The binder, an antibody Fv, covered a largely helical surface of a bacterial mobile element protein, where aromatic and aliphatic side chains lay among charged ones. The structures were modeled, and every effect on binding below is a prediction drawn from them.

Target sequence: MTPEPATYLEYRFPAEVISHAVWLYHLFGLSFRDVELILAERGIVVSHESIRQWCLKFGGDFAAKL

Starting Fv: VH: QVQLQESGPGLVKPSETLSLTCTVSGGSISSSFYAWGWIRQPPGKGLEWIGSILSSGVTNYNPSLKSRVTISVDTSKNQFSLKMNSMTAADTAVYYCARWNPNVLSSSNLKPHLSAAYWGQGTLVTVSS VL: QSALTQPPSVSGAPGQRVAISCTGSSADIGAGNYVHWYQQLPRTAPKLLIYGNSKRPSGVPDRFSGSQSGTSASLVITGLQPEDEADYFCQSIDNSLRAEVFGTGTKVTVL

Folding the sequences together gives this model.
């Protein structure tokens, strides 16, 4: 089967987009909605719920936020 | 090609505030893709990250310095700055500004990553009476 | 503590191989965080040498290589040249501090 996102079978977005969301959240403490808005400025439409799932998967062992 | 240059006084009296500015040329500080940060190096010693800022003004500080540090950005001047209060002799160091790049992509490891891809020349700040 | 541990110095003759270790903890390298390496020539600013454990920026020779395993990383210089005499620093993220952390630094001496 040919997956639509050729880079990631599990995710529909390029790795650099997911990585951007993850470090904005974990290093700078932006809300998921703030990250959503930053990605929207790049022309990337993704829900803050998807961003939440990415950040939990790739950064769950950081110190507690806020 | 992006270039960074530190400016500010080279001598600060004990208990006073350090104020440095980094001027960015050959690129825009307004990009949401990079972080902009300060690093220092006491003479003959190692590197210490001070803090970083996004073009939006959101900051992350080294916890050991956070109570004394303010980093700010002025996108209209293509500059960001460091203020560090209550300077002591232990704060004598070369201060660098840097652009932090998210250059690493892996399909299996998308953990946060930033590297200091571009550095200013550095400016020596001496704390002395 | 908040620094990654490196040997203070290593040395080698021209043409030889040297390796620099960078030892962290479960909060940084051991958490799967990437390791980056910087070269600092005397009286100059550091320059990014290796990023993302093993990738070279444009202009960095392939005699520089990096790797990571467990809680440690390694920078290897093969075919050592006189101009490689410098200080080398590793860098990663400490998850418990949410902070960028540098290694203690290693002076490479070329005989």
């Amino acid at each position: 089967m040919t997956p639509e996102p050729a880079t990631y079978l599990e995710y529909r977005f390029p790795a650099e987009v997911i990585s951007h969301a993850v470090w904005l959240y974990h290093l700078f403490g932006l809300s998921f909605r703030d990250v959503e808005l930053i990605l929207a400025e790049r022309g990337i439409v993704v829900s803050h719920e998807s961003i939440r799932q990415w950040c939990l998967k790739f950064g769950g062992d950081f110190a507690a936020k806020l | 090609q992006v270039q960074l240059q530190e400016s500010g006084p080279g001598l600060v009296k004990p208990s006073e505030t350090l104020s440095l500015t980094c001027t960015v040329s050959g690129g825009s500080i307004s990009s949401s893709f990079y972080a902009w940060g300060w690093i220092r190096q006491p003479p003959g010693k190692g590197l210490e990250w001070i803090g970083s800022i996004l073009s939006s003004g959101v900051t992350n500080y080294n916890p050991s310095l956070k109570s004394r540090v303010t980093i700010s950005v002025d996108t209209s001047k293509n500059q960001f700055s460091l203020k560090m209060n209550s300077m002591t002799a232990a704060d004598t160091a070369v201060y660098y500004c840097a652009r932090w790049n998210p250059n690493v992509l892996s399909s299996s490891n998308l953990k946060p990553h930033l590297s200091a891809a571009y550095w200013g020349q550095g400016t020596l700040v001496t704390v002395s009476s | 503590q908040s620094a990654l541990t490196q040997p203070p110095s290593v040395s080698g003759a021209p043409g030889q191989r040297v390796a620099i270790s960078c030892t962290g903890s479960s909060a940084d390298i051991g958490a799967g965080n990437y390791v980056h390496w910087y070269q600092q020539l005397p009286r100059t600013a550091p320059k990014l040498l290796i990023y993302g454990n093993s990738k070279r920026p444009s202009g960095v020779p392939d005699r520089f290589s990096g790797s990571q395993s467990g809680t440690s990383a390694s920078l290897v210089i093969t075919g050592l040249q006189p101009e490689d005499e410098a200080d080398y620093f590793c860098q990663s993220i400490d998850n418990s501090l949410r902070a960028e952390v540098f290694g203690t630094g290693t002076k490479v001496t070329v005989l």

Binder residues are marked HC (heavy chain) or LC (light chain), and unmarked residues belong to the target. Numbering is sequential along each chain and follows no antibody scheme.

## Design 1: HC Leu114Ile

Following HC Leu114Ile, predicted affinity decreased relative to the starting baseline. In CDR-H3, leucine had touched both Trp23 and Leu27, whereas isoleucine reached only Trp23. Branching nearer the backbone probably cost it the reach to span both.

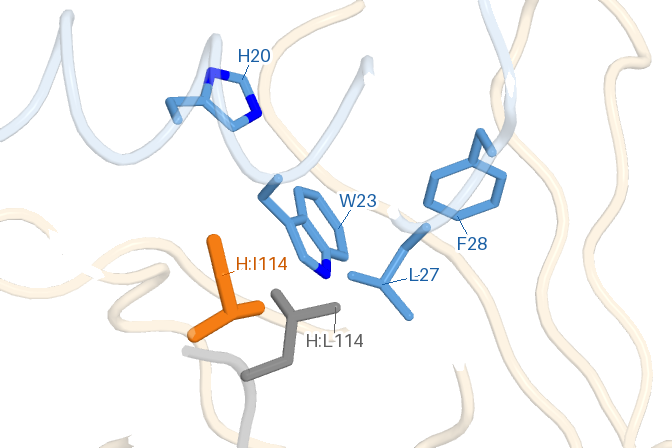
HC Leu114Ile near Trp23 and Leu27, with the old side chain gray, the new one orange and target residues blue. Each close-up shows one of several predicted models, with close polar atoms joined by dashes; a bond that most other predictions lack is treated as absent in the text.

## Design 2: HC Leu54Ile, LC Asn95Ile

With HC Leu54Ile and LC Asn95Ile introduced, the predicted verdict was improvement. The CDR-H2 isoleucine kept Trp23, Leu24 and Phe28 but released Leu30. The CDR-L3 isoleucine stayed against Phe62, giving up Asp61 and a backbone hydrogen bond to Ala63. The pose shifted, and HC Ser32 and HC Ser55 gained hydrogen bonds to Arg42. Neither mutation could be credited alone, and both entered the baseline.

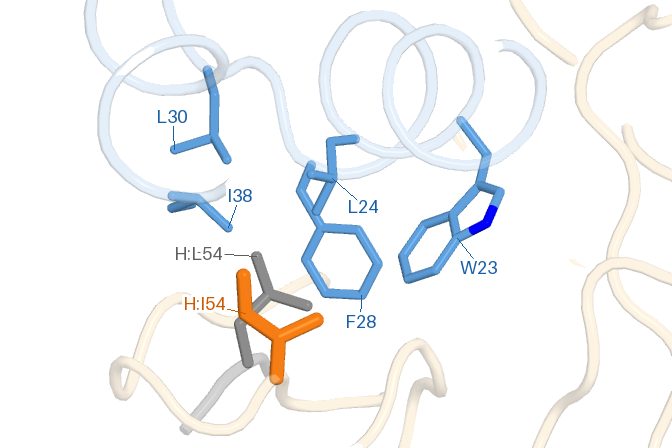
HC Leu54Ile among Trp23, Leu24, Phe28 and Leu30.

## Design 3: HC Tyr34Ile, HC Ala35Ser

The HC Tyr34Ile, HC Ala35Ser mutant looked like a large step backward in predicted binding. In CDR-H1, isoleucine lost the tyrosine's faint contact with Trp23, while serine kept Trp23 but lost Phe28. A hydroxyl may have suited this aromatic patch poorly, though removing the tyrosine could also have mattered.

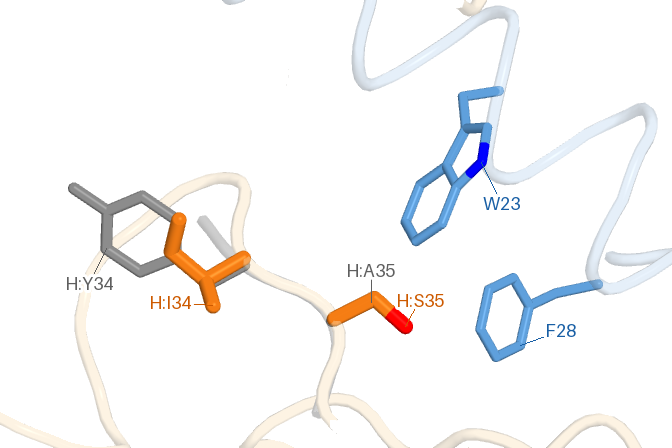
HC Tyr34Ile and HC Ala35Ser beside Trp23 and Phe28.

## Design 4: HC Tyr34Phe, HC Ser52Glu

For HC Tyr34Phe with HC Ser52Glu, the model expected binding to fall. Phenylalanine grazed Trp23 as tyrosine had. Glutamate, in CDR-H2, still met Phe28, but HC Ala35 lost that ring. Placing a carboxylate against a nonpolar surface was the likelier problem.

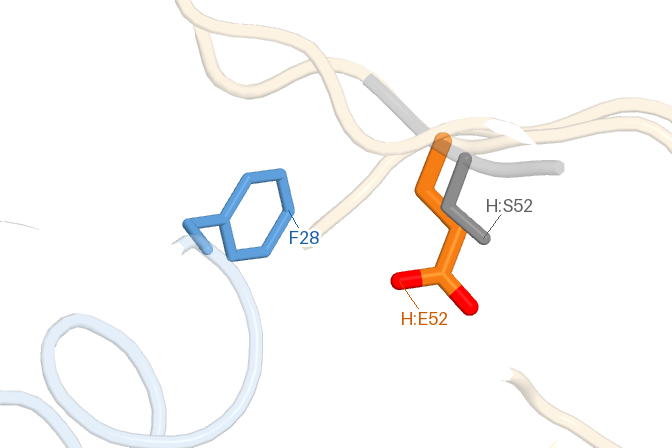
HC Ser52Glu beside Phe28.

## Design 5: HC Ser30Phe, HC Pro112Met

After HC Ser30Phe and HC Pro112Met, computed affinity dropped below the baseline. HC position 30 went from brushing Arg42 to forming a backbone hydrogen bond with it. In CDR-H3, methionine retained Trp23, His26 and Leu27 but lost Val22. Proline's rigid ring may have held the loop more snugly against the helix, although the mutations were not separated.

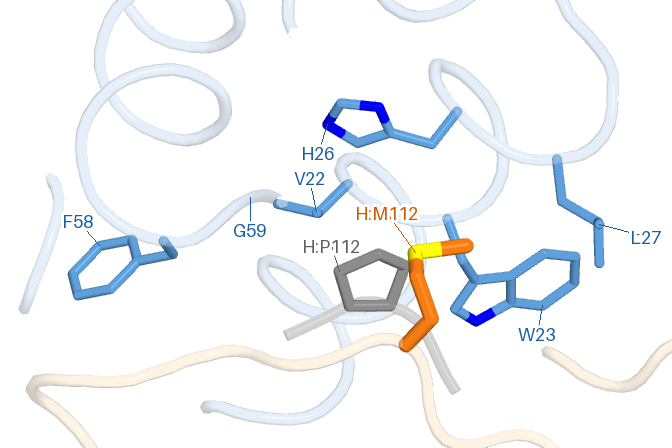
HC Pro112Met near Val22, Trp23, His26 and Leu27.

## Design 6: HC Ile54Pro

Introducing HC Ile54Pro brought a prediction of severe impairment. Isoleucine had nestled against Trp23, Leu24 and Phe28, but the variant could not be placed reliably on the target. Proline lacks an amide hydrogen and restricts the backbone, so it may have distorted CDR-H2.

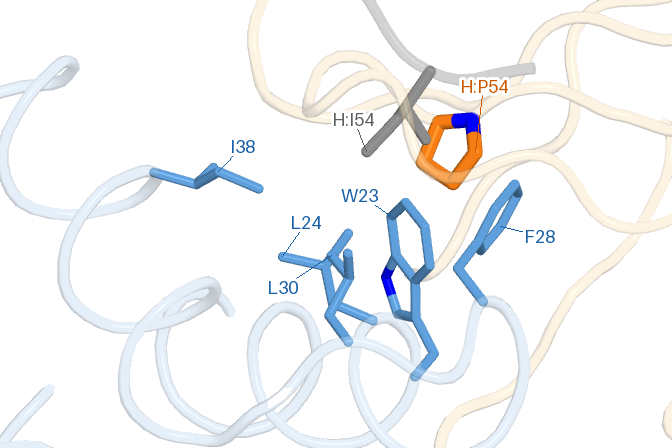
HC Ile54Pro laid onto the earlier pose, near Trp23, Leu24 and Phe28.

## Design 7: HC Tyr34Trp, LC Arg98Thr

In the model, HC Tyr34Trp with LC Arg98Thr looked like a major setback. Tryptophan only skimmed Trp23, like its predecessor. In CDR-L3, arginine had hydrogen-bonded to the His26 backbone and lain along Leu27 and Gly29, whereas the short threonine kept only Leu27. Either that lost reach or the bulkier HC ring could have been responsible.

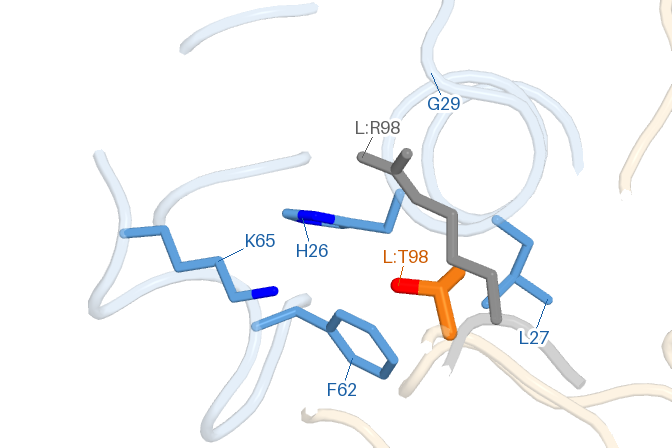
LC Arg98Thr near His26, Leu27 and Gly29.

## Design 8: HC Ser31Asp, HC Ile53Met

For HC Ser31Asp with HC Ile53Met, binding was expected to hold. Aspartate turned a marginal CDR-H1 contact with Arg42 into a salt bridge, while HC position 53 remained at the fringe of Phe28. The backbone hydrogen bond of HC Ser32 moved from Arg42 to His20, so one polar contact may simply have replaced another. The baseline was kept.

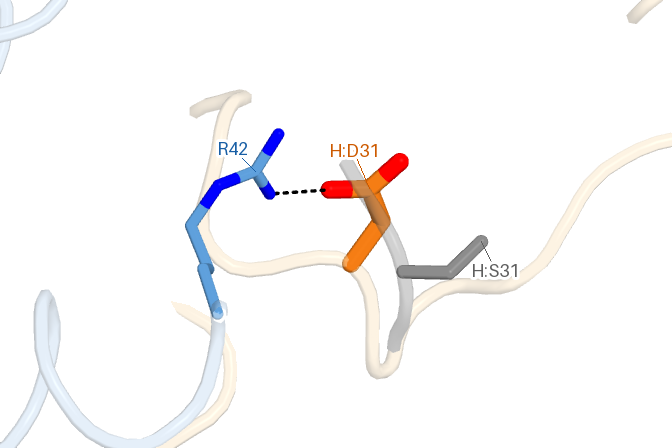
HC Ser31Asp beside Arg42.

## Design 9: HC Pro102Asp

Predicted affinity after HC Pro102Asp decreased sharply. The CDR-H3 proline had rested against Trp23, and aspartate instead hydrogen-bonded to Ser19 and Trp23. Elsewhere, HC Ala35 lost Phe28, HC Leu110 lost Ile18 and HC Pro112 lost His26. The new bonds apparently could not repay the loss of nonpolar contact and loop rigidity.

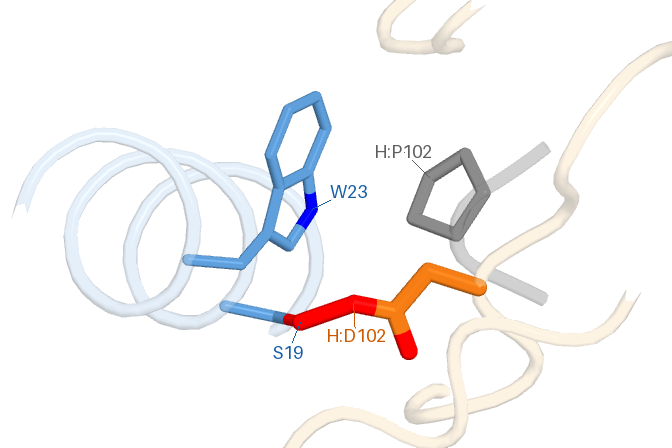
HC Pro102Asp near Ser19 and Trp23.

## Design 10: HC Ser32Asp

With HC Ser32Asp in place, the computed verdict was essentially no change. Serine's backbone had bonded to Arg42. Aspartate formed a salt bridge with that arginine and a backbone hydrogen bond to His20, while LC Arg98 slipped off Leu27. The cost of stripping water from the charges may have offset their attraction, and the mutation was not retained.

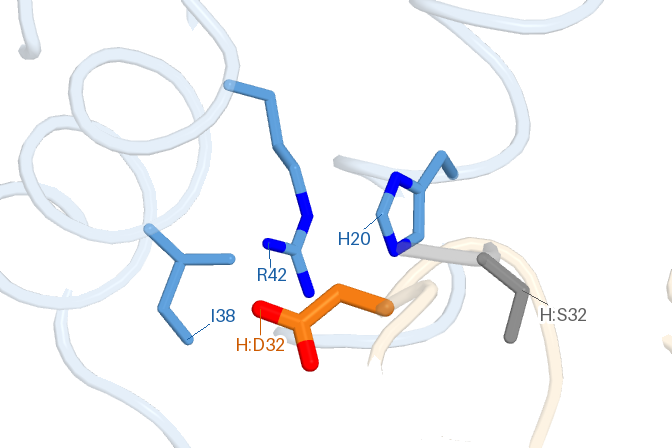
HC Ser32Asp near His20 and Arg42, with the old binder laid onto the new pose.

## Design 11: HC Ala35Trp

The HC Ala35Trp mutant appeared far weaker in the prediction. Alanine had tucked its methyl against Trp23 and Phe28, and with tryptophan no dependable pose emerged. There was probably no room for an indole.

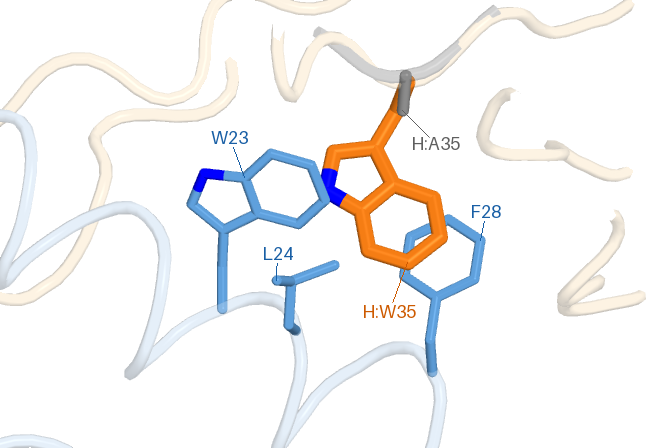
HC Ala35Trp laid onto the earlier pose, near Trp23, Leu24 and Phe28.

## Design 12: HC Ala35Thr

For HC Ala35Thr, the model expected binding to fall steeply. Like serine earlier, threonine kept Trp23 and lost Phe28. HC Ile54 also left Trp23 and picked up Ile38. Together, the variants at HC position 35 suggested a site intolerant of added bulk or polarity.

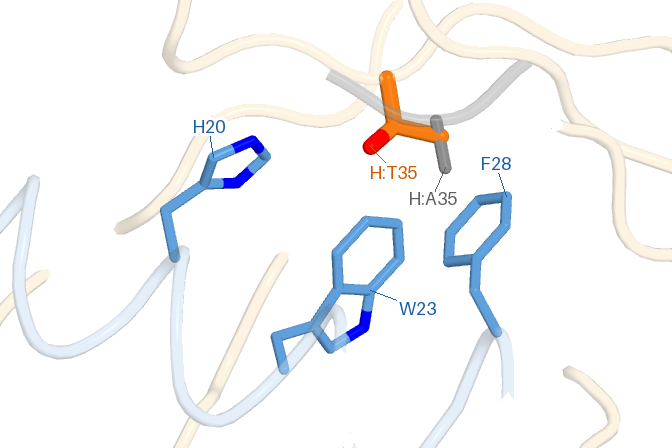
HC Ala35Thr near Trp23 and Phe28.

## Design 13: HC Ser30Pro, HC Tyr34Gly

Following HC Ser30Pro and HC Tyr34Gly, modeled affinity fell far below the baseline. Proline gained a backbone hydrogen bond to Arg42, glycine lay loosely near His20 and Trp23, and HC Pro112 lost Leu27. These modest changes hardly explained the drop, which may have reflected altered CDR-H1 conformation.

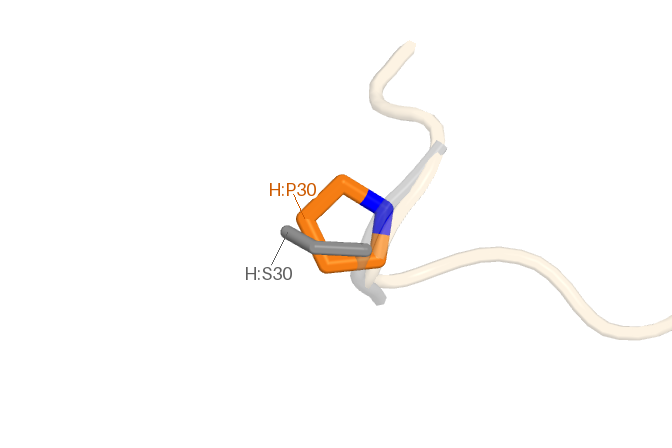
HC Ser30Pro, with the old binder laid onto the new pose and no target residue close enough to draw.

## Design 14: HC His113Asn

When HC His113Asn was introduced, the prediction was improvement. This CDR-H3 histidine had bonded to Ser19 in the starting design, but it had no persistent target contact in the baseline, and neither did asparagine. Elsewhere, HC Ser32 lost its bond to Arg42 and HC Ala35 lost Trp23, so the contacts did not explain the gain. The mutation joined the baseline.

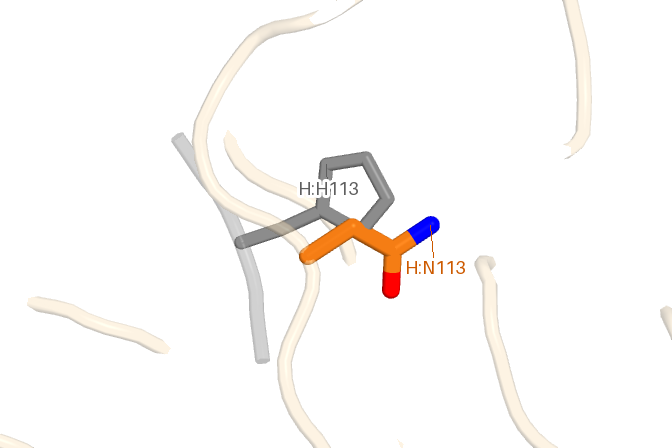
HC His113Asn, with no target residue close enough to draw.

## Design 15: HC Ile54Val, LC Ile95Thr

Combining HC Ile54Val and LC Ile95Thr looked like a long step backward in computed binding. Valine kept Trp23 and Phe28 and also touched Leu24, while threonine lost isoleucine's light contact with Phe62. The pose shifted, and HC Ala35 and HC Ser52 both left Phe28. The smaller side chains may have seated the Fv less well, but their effects could not be separated.

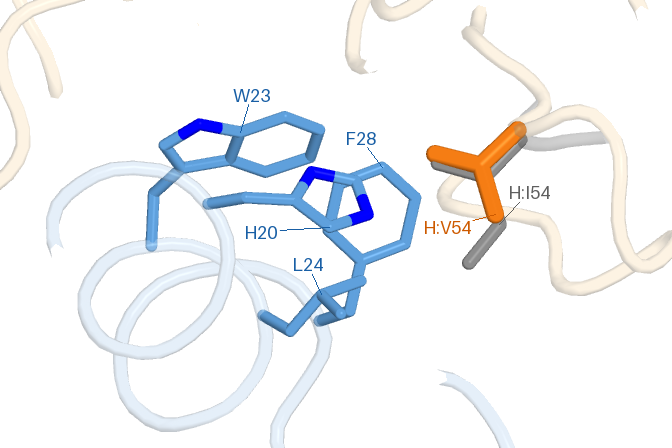
HC Ile54Val near Trp23, Leu24 and Phe28, with the old binder laid onto the new pose.

## Design 16: HC Ser32Asp, HC Tyr34Phe

For HC Ser32Asp with HC Tyr34Phe, the model expected binding to stay about level. Aspartate preserved the backbone bond to His20 and leaned on Arg42, while phenylalanine remained at the edge of Trp23. The tyrosine hydroxyl thus seemed dispensable, pointing to HC Ser52Glu as the liability in design 4. The baseline was unchanged.

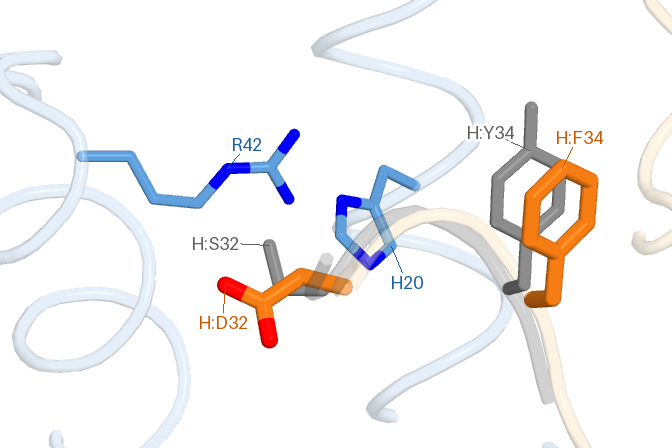
HC Ser32Asp and HC Tyr34Phe, with His20 and Arg42.

## Design 17: HC Ile54Phe

With HC Ile54Phe, predicted affinity decreased greatly. Isoleucine had fitted against Trp23 and Phe28, but phenylalanine left the model without a convincing pose. The rigid ring was probably too large for a site that had accommodated leucine and isoleucine.

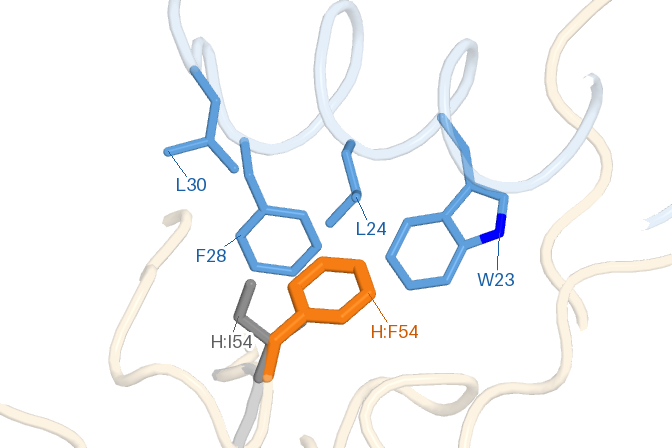
HC Ile54Phe laid onto the earlier pose, near Trp23, Leu24, Phe28 and Leu30.

## Design 18: HC Ser32Gly, HC Val58Trp

With HC Ser32Gly and HC Val58Trp introduced, the modeled verdict was improvement. Glycine's backbone bonded to Arg42 instead of His20. In CDR-H2, valine had touched Phe28 and Leu30, whereas tryptophan left Phe28 and spread across Leu30, Asp34 and Ile38. HC Phe33 gained Glu16 and Val17, and HC Ala35 regained Trp23, though HC Ser52 lost Phe28 and HC Pro102 lost Trp23. Wider coverage by the indole and a more flexible CDR-H1 could each have helped. Both mutations were kept.

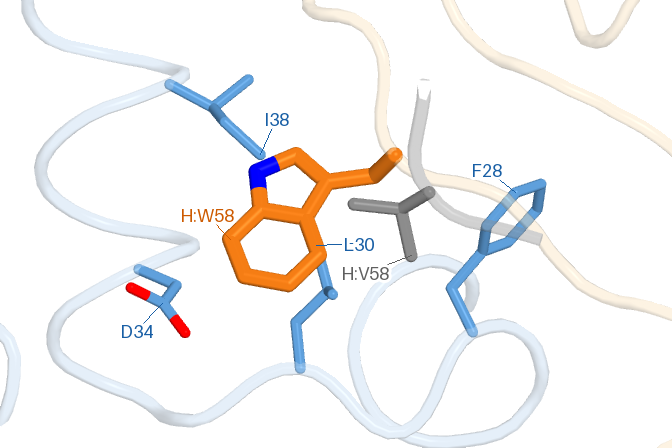
HC Val58Trp near Phe28, Leu30, Asp34 and Ile38.

## What the predictions favored

Design 18 was the best overall, with a confidently modeled interface and far better predicted binding than the start. It carried HC Ser32Gly, HC Leu54Ile, HC Val58Trp, HC His113Asn and LC Asn95Ile.

Final Fv: VH: QVQLQESGPGLVKPSETLSLTCTVSGGSISSGFYAWGWIRQPPGKGLEWIGSIISSGWTNYNPSLKSRVTISVDTSKNQFSLKMNSMTAADTAVYYCARWNPNVLSSSNLKPNLSAAYWGQGTLVTVSS VL: QSALTQPPSVSGAPGQRVAISCTGSSADIGAGNYVHWYQQLPRTAPKLLIYGNSKRPSGVPDRFSGSQSGTSASLVITGLQPEDEADYFCQSIDISLRAEVFGTGTKVTVL

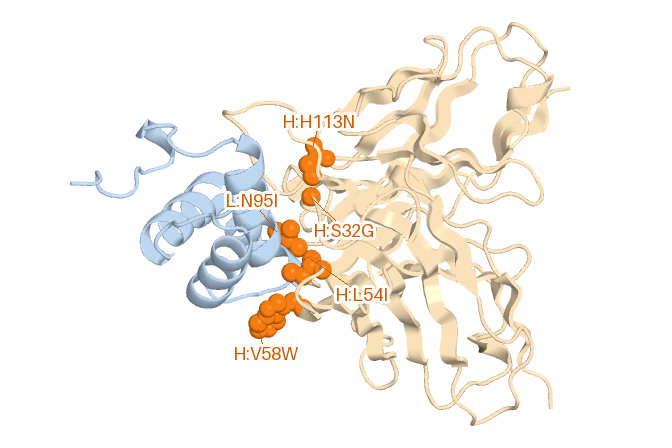
The final complex, with the target pale blue, the binder pale orange and side chains that differ from the start as orange spheres.

The predictions favored close nonpolar contact around Trp23, Leu27 and Phe28. That meant a small alanine at HC 35, a medium aliphatic side chain such as isoleucine at HC 54, leucine at HC 114, and proline at HC 102 and probably HC 112. Farther out, the best design placed HC Phe33 against His20 and Arg42, HC Trp58 over Leu30 and Ile38, HC Leu110 against Ile18 and Phe58, and LC Ile95 against Phe62 and Leu66. HC Asn60 and LC Arg98 supplied hydrogen bonds to the target backbone. Asparagine was preferred to histidine at HC 113, and tyrosine or phenylalanine seemed acceptable at HC 34.

The predictions disfavored added bulk at HC 35, proline or phenylalanine at HC 54, and carboxylates beside Trp23 or Phe28. Salt bridges to Arg42 brought no clear predicted gain, and new hydrogen bonds did not compensate for disturbing the hydrophobic center.